Nanobody variants against zebrafish MYLIP-A

The starting design is a 123-residue nanobody (VHH) that sits with its CDR3 loop along a strand and against a neighbouring helix of the E3 ubiquitin-protein ligase MYLIP-A from Danio rerio. All structures and binding changes here are computational predictions, not measurements.

Target sequence: MLCHVTRPDAVVMEIEVDAKANGEDCLNKVCRKLGIIEVDYFGLQFSGSKGENLWLNLRNRISQQMDNLTPCRLRLRVKFFVEPHLILQEQTRHLFFMHVKEDLHRGHLRMCSEQAQELSALLAQAEFGDYNQNTAKYWYTELCGSEPNQTTINSIIAKHKALEGLSQASVEYQALQLVSSLEHYGVEWHWARDAEAQRLAIGVGPEGIAICRDDFSLVNRISYPIIQIATQSGKSVYLTVTKESSDSVVLLFKLISNRAASGLYRAITETHAFYRCDT

Starting design: EVKLVESGGGLVQPGGSLRLSCAASGFTFSDNTMSWYRQTPGKQRDLVADIDSEGSTKYADSVKGRFTISRDNTKNTVYLQMNSLKPEDTAVYYCTTELNDYVFDEGTETYYWGQGTQVTVSS

Predicted complex (target, then binder):
């Protein structure tokens, strides 16, 4: 069985696995080929028939999870984000950086203009090296996606000059430190509806679950210690949550498909299990 | 309390037929996908068929055209009609549903399975 695994930088890897292979077999081959021993941070994603963004279950056969196997199309992504200083391998940090860079390019990261200018300078140093007045404006235009105004360019130049002599690995680490300070670092988003059919964005993160409206304005934040039970039933996910009065309340999330509901259920349970064991 | 009780298994000759039933209680049957799995000794449980809340069905390739899954939401019962049975269909057949629970304090999952019903196809 042939798998096309797209890296965070859009490079496609061809990985051959046994016809009865589990998701873990493919992920291990991908990580081995990339020189990664910190496999536990990563997963493989695929698209469902209704446009769902799904994690491949690593303990189950690939052939039983996917609609199309010729070829099996997967994306290598960071599944569990940690503070950059906890990452042991430089290559692992590089893959985290590539994931973050892709998210920035797609507009999935939100930051103030000062942080965006600082990140642009770090990206420029990582990709092009020390500041060079002959090419820098060209670089910043490419990184920003449109030509910045002169005030923004001057700010980026000042920040880029301050990075002179720093290695690619050093500035990638600084970029991860910057991004790790952002409010939604390590949060995985799922679309759902409440009992009144109102659209919600459910953020699953290291500390708990954020319930947001479709504009990402916060409705409620639920830490893992107050959750008693998560239940997946059909297209629904239920959370039984303890209130301050010691009463229980049940929250309902309805998703577009059984696979999407299973995806949210597994995101919650696997994230809780991962960070429960991690200090 | 979730309960799934399979019945209708037995001994049958090759080419014969059996109808399995699974009576369900303790959850909203009509909202959930119901599935049949089978297991031979020393092997994993394999999906045989499922039927979702809208009546859409899915079959393993090895049983397509021979097996039919159906449901009766008024009786909270799912059925598996097995025709043209082969010796390779010999297994314990289990009923299950997509209902899963995760208990945060223990970090453990609960899955709901019936006790199983034996199907034996032999001459």
């Amino acid at each position: 069985m042939l798998c096309h695994v797209t890296r965070p930088d859009a490079v496609v890897m061809e990985i051959e696995v046994d016809a009865k292979a589990n998701g873990e077999d493919c992920l291990n081959k991908v990580c081995r080929k990339l020189g990664i021993i910190e496999v536990d941070y990563f997963g493989l994603q695929f698209s469902g028939s209704k446009g769902e963004n799904l994690w491949l279950n690593l303990r189950n056969r690939i052939s039983q999870q996917m609609d199309n196997l010729t070829p099996c199309r997967l994306r290598l992504r960071v599944k569990f984000f940690v503070e950059p200083h906890l990452i042991l391998q430089e290559q692992t940090r590089h893959l985290f950086f590539m994931h973050v860079k892709e998210d920035l390019h797609r507009g999935h990261l939100r930051m103030c203009s000062e942080q965006a200018q600082e990140l642009s300078a770090l990206l420029a140093q990582a990709e092009f090296g020390d500041y060079n007045q002959n090419t820098a404006k060209y670089w910043y235009t490419e990184l920003c996606g449109s030509e910045p105004n002169q005030t923004t360019i001057n700010s980026i130049i000042a920040k880029h000059k301050a990075l002179e002599g720093l290695s690619q690995a050093s500035v990638e680490y600084q970029a991860l430190q910057l991004v790790s300070s952002l409010e939604h670092y390590g949060v995985e988003w799922h679309w759902a509806r409440d009992a009144e059919a109102q659209r919600l964005a459910i953020g699953v993160g290291p500390e708990g679950i954020a319930i947001c409206r479709d504009d990402f304005s916060l409705v409620n934040r639920i830490s893992y210690p107050i959750i008693q039970i998560a239940t997946q039933s059909g297209k629904s996910v239920y959370l039984t949550v303890t209130k301050e009065s010691s009463d229980s309340v049940v929250l309902l999330f309805k998703l577009i498909s059984n696979r999407a509901a299973s995806g949210l259920y597994r995101a919650i349970t696997e994230t809780h299990a991962f960070y429960r064991c991690d200090t | 309390e979730v309960k799934l009780v399979e019945s209708g298994g037995g001994l049958v000759q090759p080419g014969g037929s059996l109808r399995l039933s699974c009576a369900a209680s303790g959850f909203t049957f009509s909202d959930n996908t119901m599935s049949w799995y089978r297991q031979t000794p020393g092997k994993q449980r394999d999906l045989v068929a499922d039927i979702d809340s809208e009546g859409s069905t899915k079959y393993a390739d090895s049983v397509k055209g021979r097996f039919t899954i159906s449901r009766d939401n008024t009786k909270n019962t799912v059925y598996l009609q097995m025709n043209s049975l082969k010796p390779e269909d010999t297994a314990v057949y289990y009923c299950t549903t997509e209902l899963n629970d995760y208990v945060f304090d223990e970090g453990t999952e609960t899955y709901y399975w019936g006790q199983g019903t034996q199907v034996t196809v032999s001459s």

Numbering is sequential along each chain and follows no antibody scheme. Binder residues Asn100, Tyr102 and Phe104 pair their backbones with target Gln232, Ala230 and Gln228, respectively, while their side chains meet the helix carrying target Tyr265 and His272. CDR1 and CDR2 add polar contacts. Each mutant is made from, and compared with, the best design so far, called the template.

N32D, in CDR1, is level with the template by the score. Asn32 hydrogen-bonds to target Ser233 and the backbone of Gly234, whereas aspartate keeps only the Ser233 bond. The bond to Gly234 seems to matter little, and the template is unchanged.

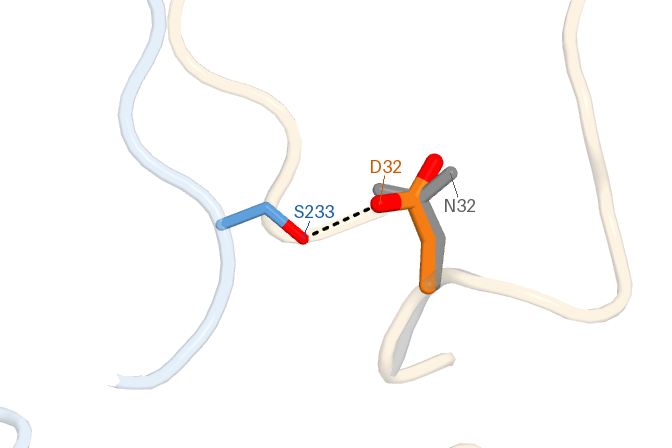
N32D beside target Ser233, with the old binder laid onto the new pose, the old side chain in gray, the new in orange and the target in blue. These views use one predicted model apiece and draw its polar contacts as dashes; the text counts only contacts that most of the models share.

V103W, in CDR3, is predicted to bind better. Valine only grazes target Gln228 and Ile229, while the larger indole rests against Ile229. Covering this hydrophobic side chain may explain the gain, although a salt bridge also appears between binder Asp46 and target Arg61. This mutant becomes the template.

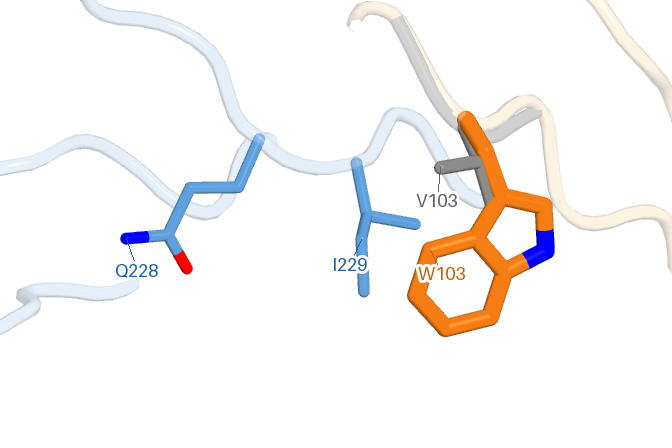
V103W with target Gln228 and Ile229.

D101T slightly outperforms the template in silico and is carried forward. Asp101 lies against target Ile229 and hydrogen-bonds to Thr231, whereas Thr101 in this model makes a backbone hydrogen bond to target Tyr265. Threonine is uncharged and favors an extended backbone, which plausibly suits a segment paired with a strand.

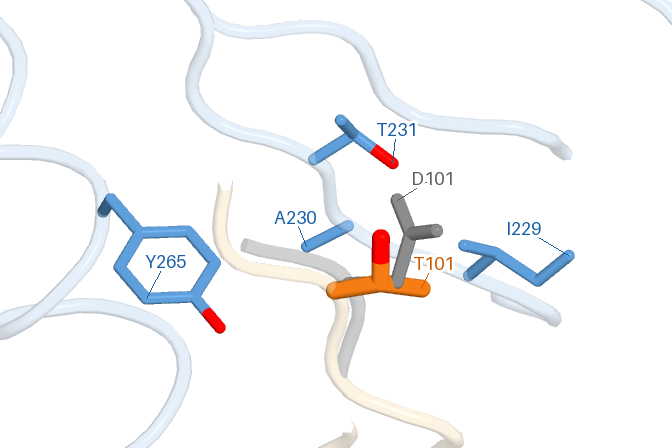
D101T with target Ile229, Ala230, Thr231 and Tyr265.

E98H makes no appreciable difference to predicted binding. At this position early in CDR3, the template's glutamate and the new histidine both merely brush target Gln232, so there appears to be little to gain or lose. Glu98 stays.

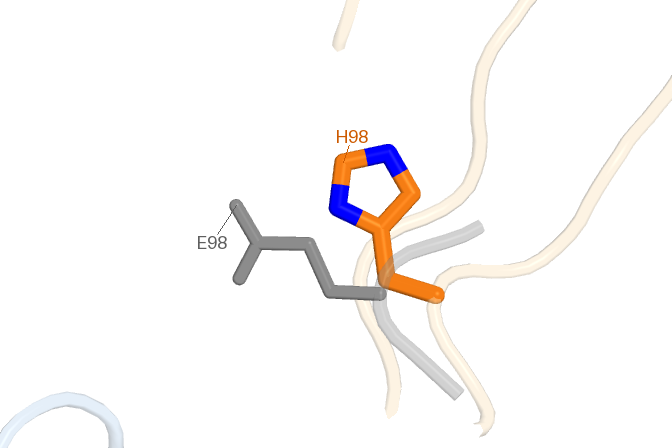
E98H, with no target residue close enough to be drawn.

Y102W is probably inferior by the score, and Tyr102 is retained. Tyrosine lies against target Tyr265, Thr269 and His272 and hydrogen-bonds to His272. Tryptophan preserves that bond and the backbone pairing with target Ala230, and adds a backbone bond to Tyr265, but its packing shifts from His272 to Ala273. The bulkier ring may fit the helix less well, though the contacts show no clear cause.

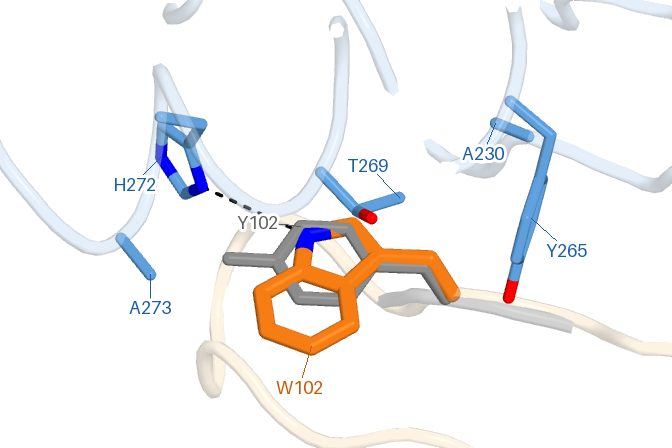
Y102W among target Ala230, Tyr265, Thr269, His272 and Ala273.

With N100V, the design is superior by the score. Valine gives up asparagine's side-chain hydrogen bond to target Gln232 but maintains the backbone pairing and the contact with target Tyr265. A compact, nonpolar, strand-favoring residue likely suits the space beside that ring. Binder Glu98 also gains hydrogen bonds to target Gly234 and Asn258. Val100 enters the template.

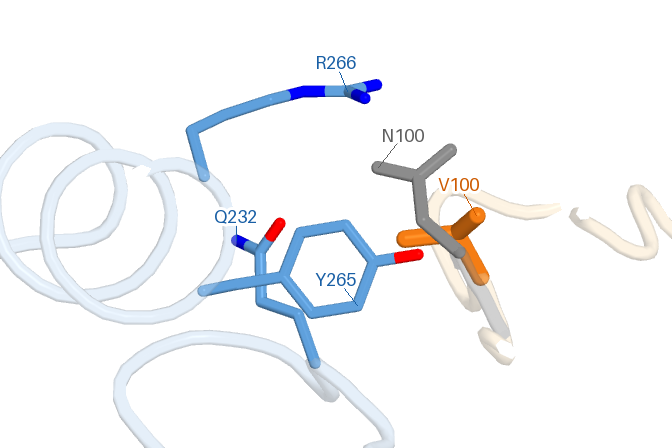
N100V with target Gln232, Tyr265 and Arg266.

L99F performs about as well as the template in silico and is not adopted. Phenylalanine covers target Thr231 and Ser233, as leucine does. Changes elsewhere may cancel out: binder Glu109 gains a salt bridge to target Arg59, for example, while binder Glu54 loses its bridge to target Lys235.

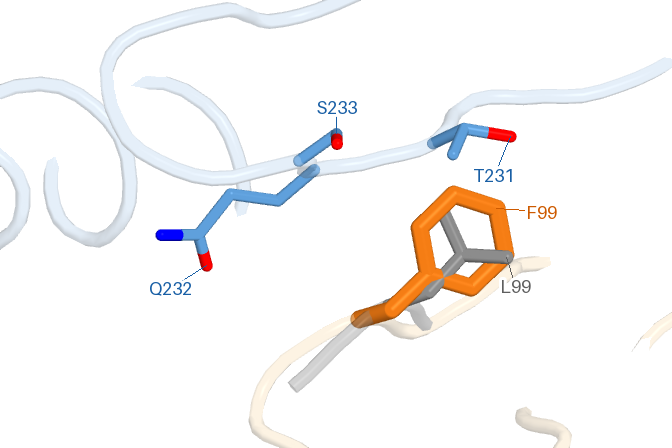
L99F over target Thr231, Gln232 and Ser233.

F104R is predicted to bind far worse. Phe104 nestles in a largely hydrophobic pocket formed by target Tyr224, Ile227, Gln228, Ile229, Ala230, Ile268 and His272. The arginine mutant cannot be placed reliably on the target, so its contacts are unknown. Burying a charge in that pocket would presumably be costly, and the template keeps phenylalanine.

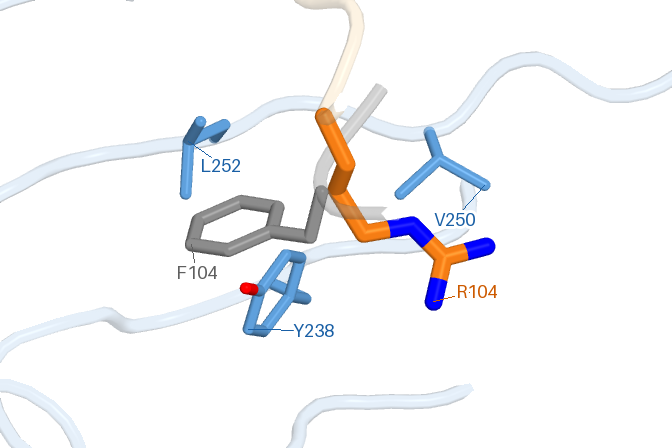
F104R, with the old binder laid onto the new pose and target Tyr238, Val250 and Leu252 drawn.

L99W underperforms in silico and is set aside. Like leucine, tryptophan touches target Thr231 and Ser233. However, binder Asn32 loses its packing against Ser233 and its bond to target Gly234, and the salt bridge from binder Glu54 to target Lys235 disappears. The indole may be large enough to crowd the neighbouring loops.

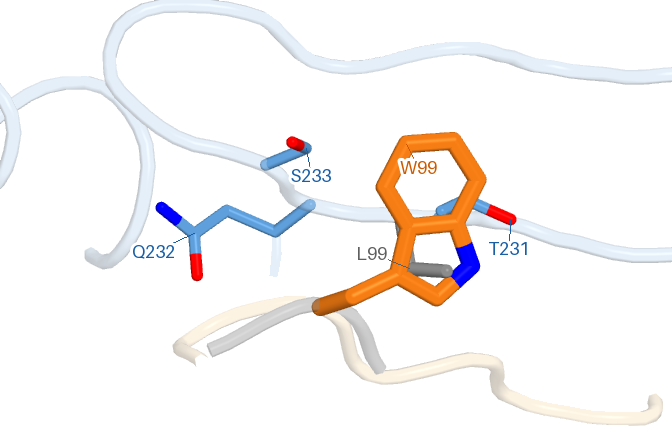
L99W with target Thr231, Gln232 and Ser233.

L99Y is predicted to bind better and becomes the template. Tyrosine rests on the same target residues as leucine, Thr231 and Ser233, while binder Thr101 loses a hydrogen bond that it makes to Thr231 in the preceding template. Since phenylalanine is neutral here and tryptophan unfavorable, a medium-sized ring with a hydroxyl may suit this polar surface. The contacts alone do not explain the gain.

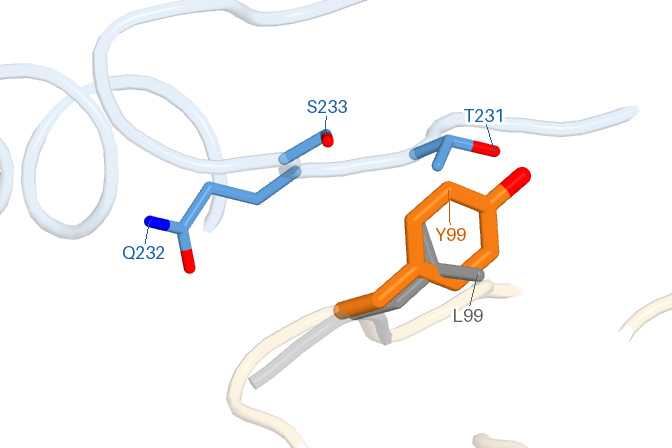
L99Y beside target Thr231, Gln232 and Ser233.

V100R is inferior by the score. Arginine retains valine's backbone pairing and its contact with target Tyr265, and adds hydrogen bonds to target Gln232 and Ser262. It also brings a positive charge close to target Arg266, and binder Thr101 loses contact with target Ile229. Repulsion and extra length may outweigh the new bonds. Val100 remains.

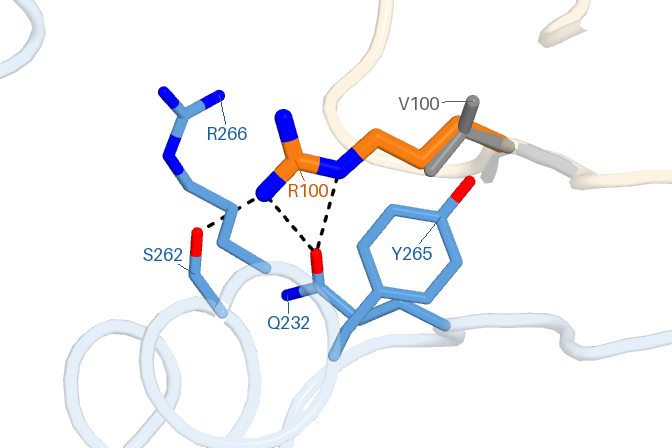
V100R among target Gln232, Ser262, Tyr265 and Arg266.

W103V, which restores the starting residue, leaves predicted binding about the same. The packing against target Ile229 dwindles to a glancing contact, while binder Thr33 and Glu98 pick up contacts with target Asn258. These may compensate, or the benefit of tryptophan may depend on the surrounding residues, which have since changed. The template keeps Trp103.

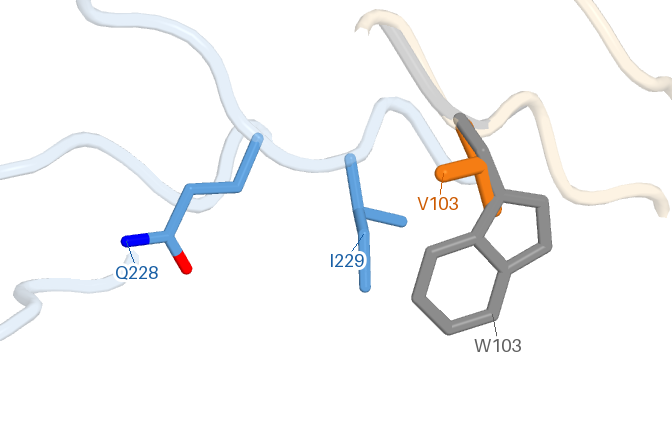
W103V with target Gln228 and Ile229.

F104M underperforms the template in silico. Methionine holds the backbone pairing with target Gln228 and still touches Tyr224, Ile227 and His272, but lacks the ring's contacts with Ile229, Ala230 and Ile268. Hydrophobicity alone appears insufficient, as a slim, flexible chain fills less of the pocket. Phe104 is retained.

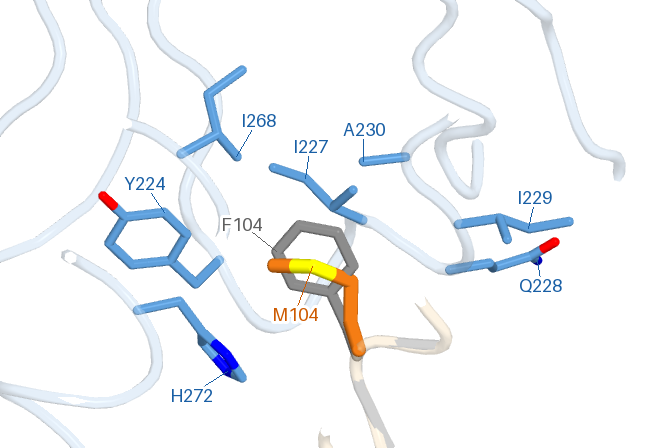
F104M among target Tyr224, Ile227, Gln228, Ile229, Ala230, Ile268 and His272.

For V100Q, predicted binding is worse, and valine stays. Glutamine preserves the backbone pairing and the contact with target Tyr265 and adds a hydrogen bond to target Gln232. Meanwhile, binder Glu109 loses its bond to Tyr265 and binder Thr101 comes away from target Ile229. Asparagine, arginine and glutamine all make the extra bond to Gln232 and all trail valine, suggesting that shape and nonpolar character matter more here.

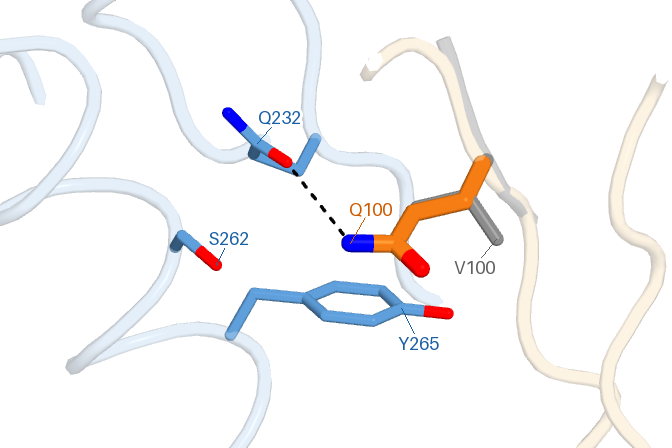
V100Q with target Gln232, Ser262 and Tyr265.

The best design overall carries L99Y, N100V, D101T and V103W. It is predicted to bind far better than the starting design, and its interface is modelled with confidence.

Final design: EVKLVESGGGLVQPGGSLRLSCAASGFTFSDNTMSWYRQTPGKQRDLVADIDSEGSTKYADSVKGRFTISRDNTKNTVYLQMNSLKPEDTAVYYCTTEYVTYWFDEGTETYYWGQGTQVTVSS

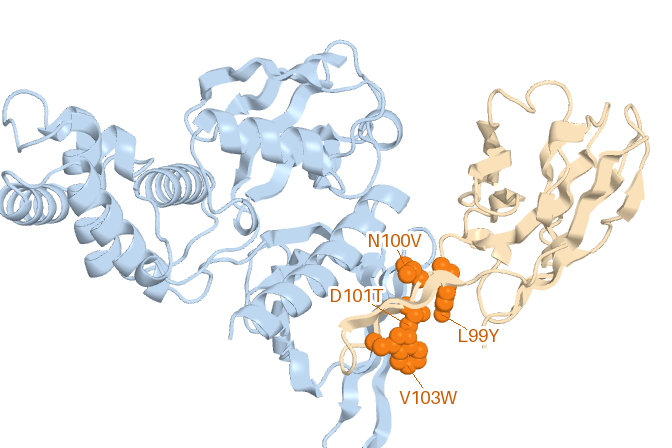
The whole final complex, with the target in pale blue, the binder in pale orange and the side chains that differ from the start as orange spheres.

The predictions favor an extended CDR3 that pairs its backbone with target Gln228, Ala230 and Gln232 and turns well-fitting side chains toward the adjacent helix. On that face, the binder does best with phenylalanine filling the hydrophobic pocket at 104, a compact nonpolar valine at 100, and probably tyrosine over tryptophan at 102. At the intervening binder positions, tyrosine is preferred at 99 and threonine slightly over aspartate at 101, while tryptophan at 103 helps in one background and is dispensable in another. The substitutions tried at 32 and 98 make little difference. The choices to avoid are a charged or slimmer side chain at 104, tryptophan at 99, and polar or positive residues at 100, even when they add hydrogen bonds.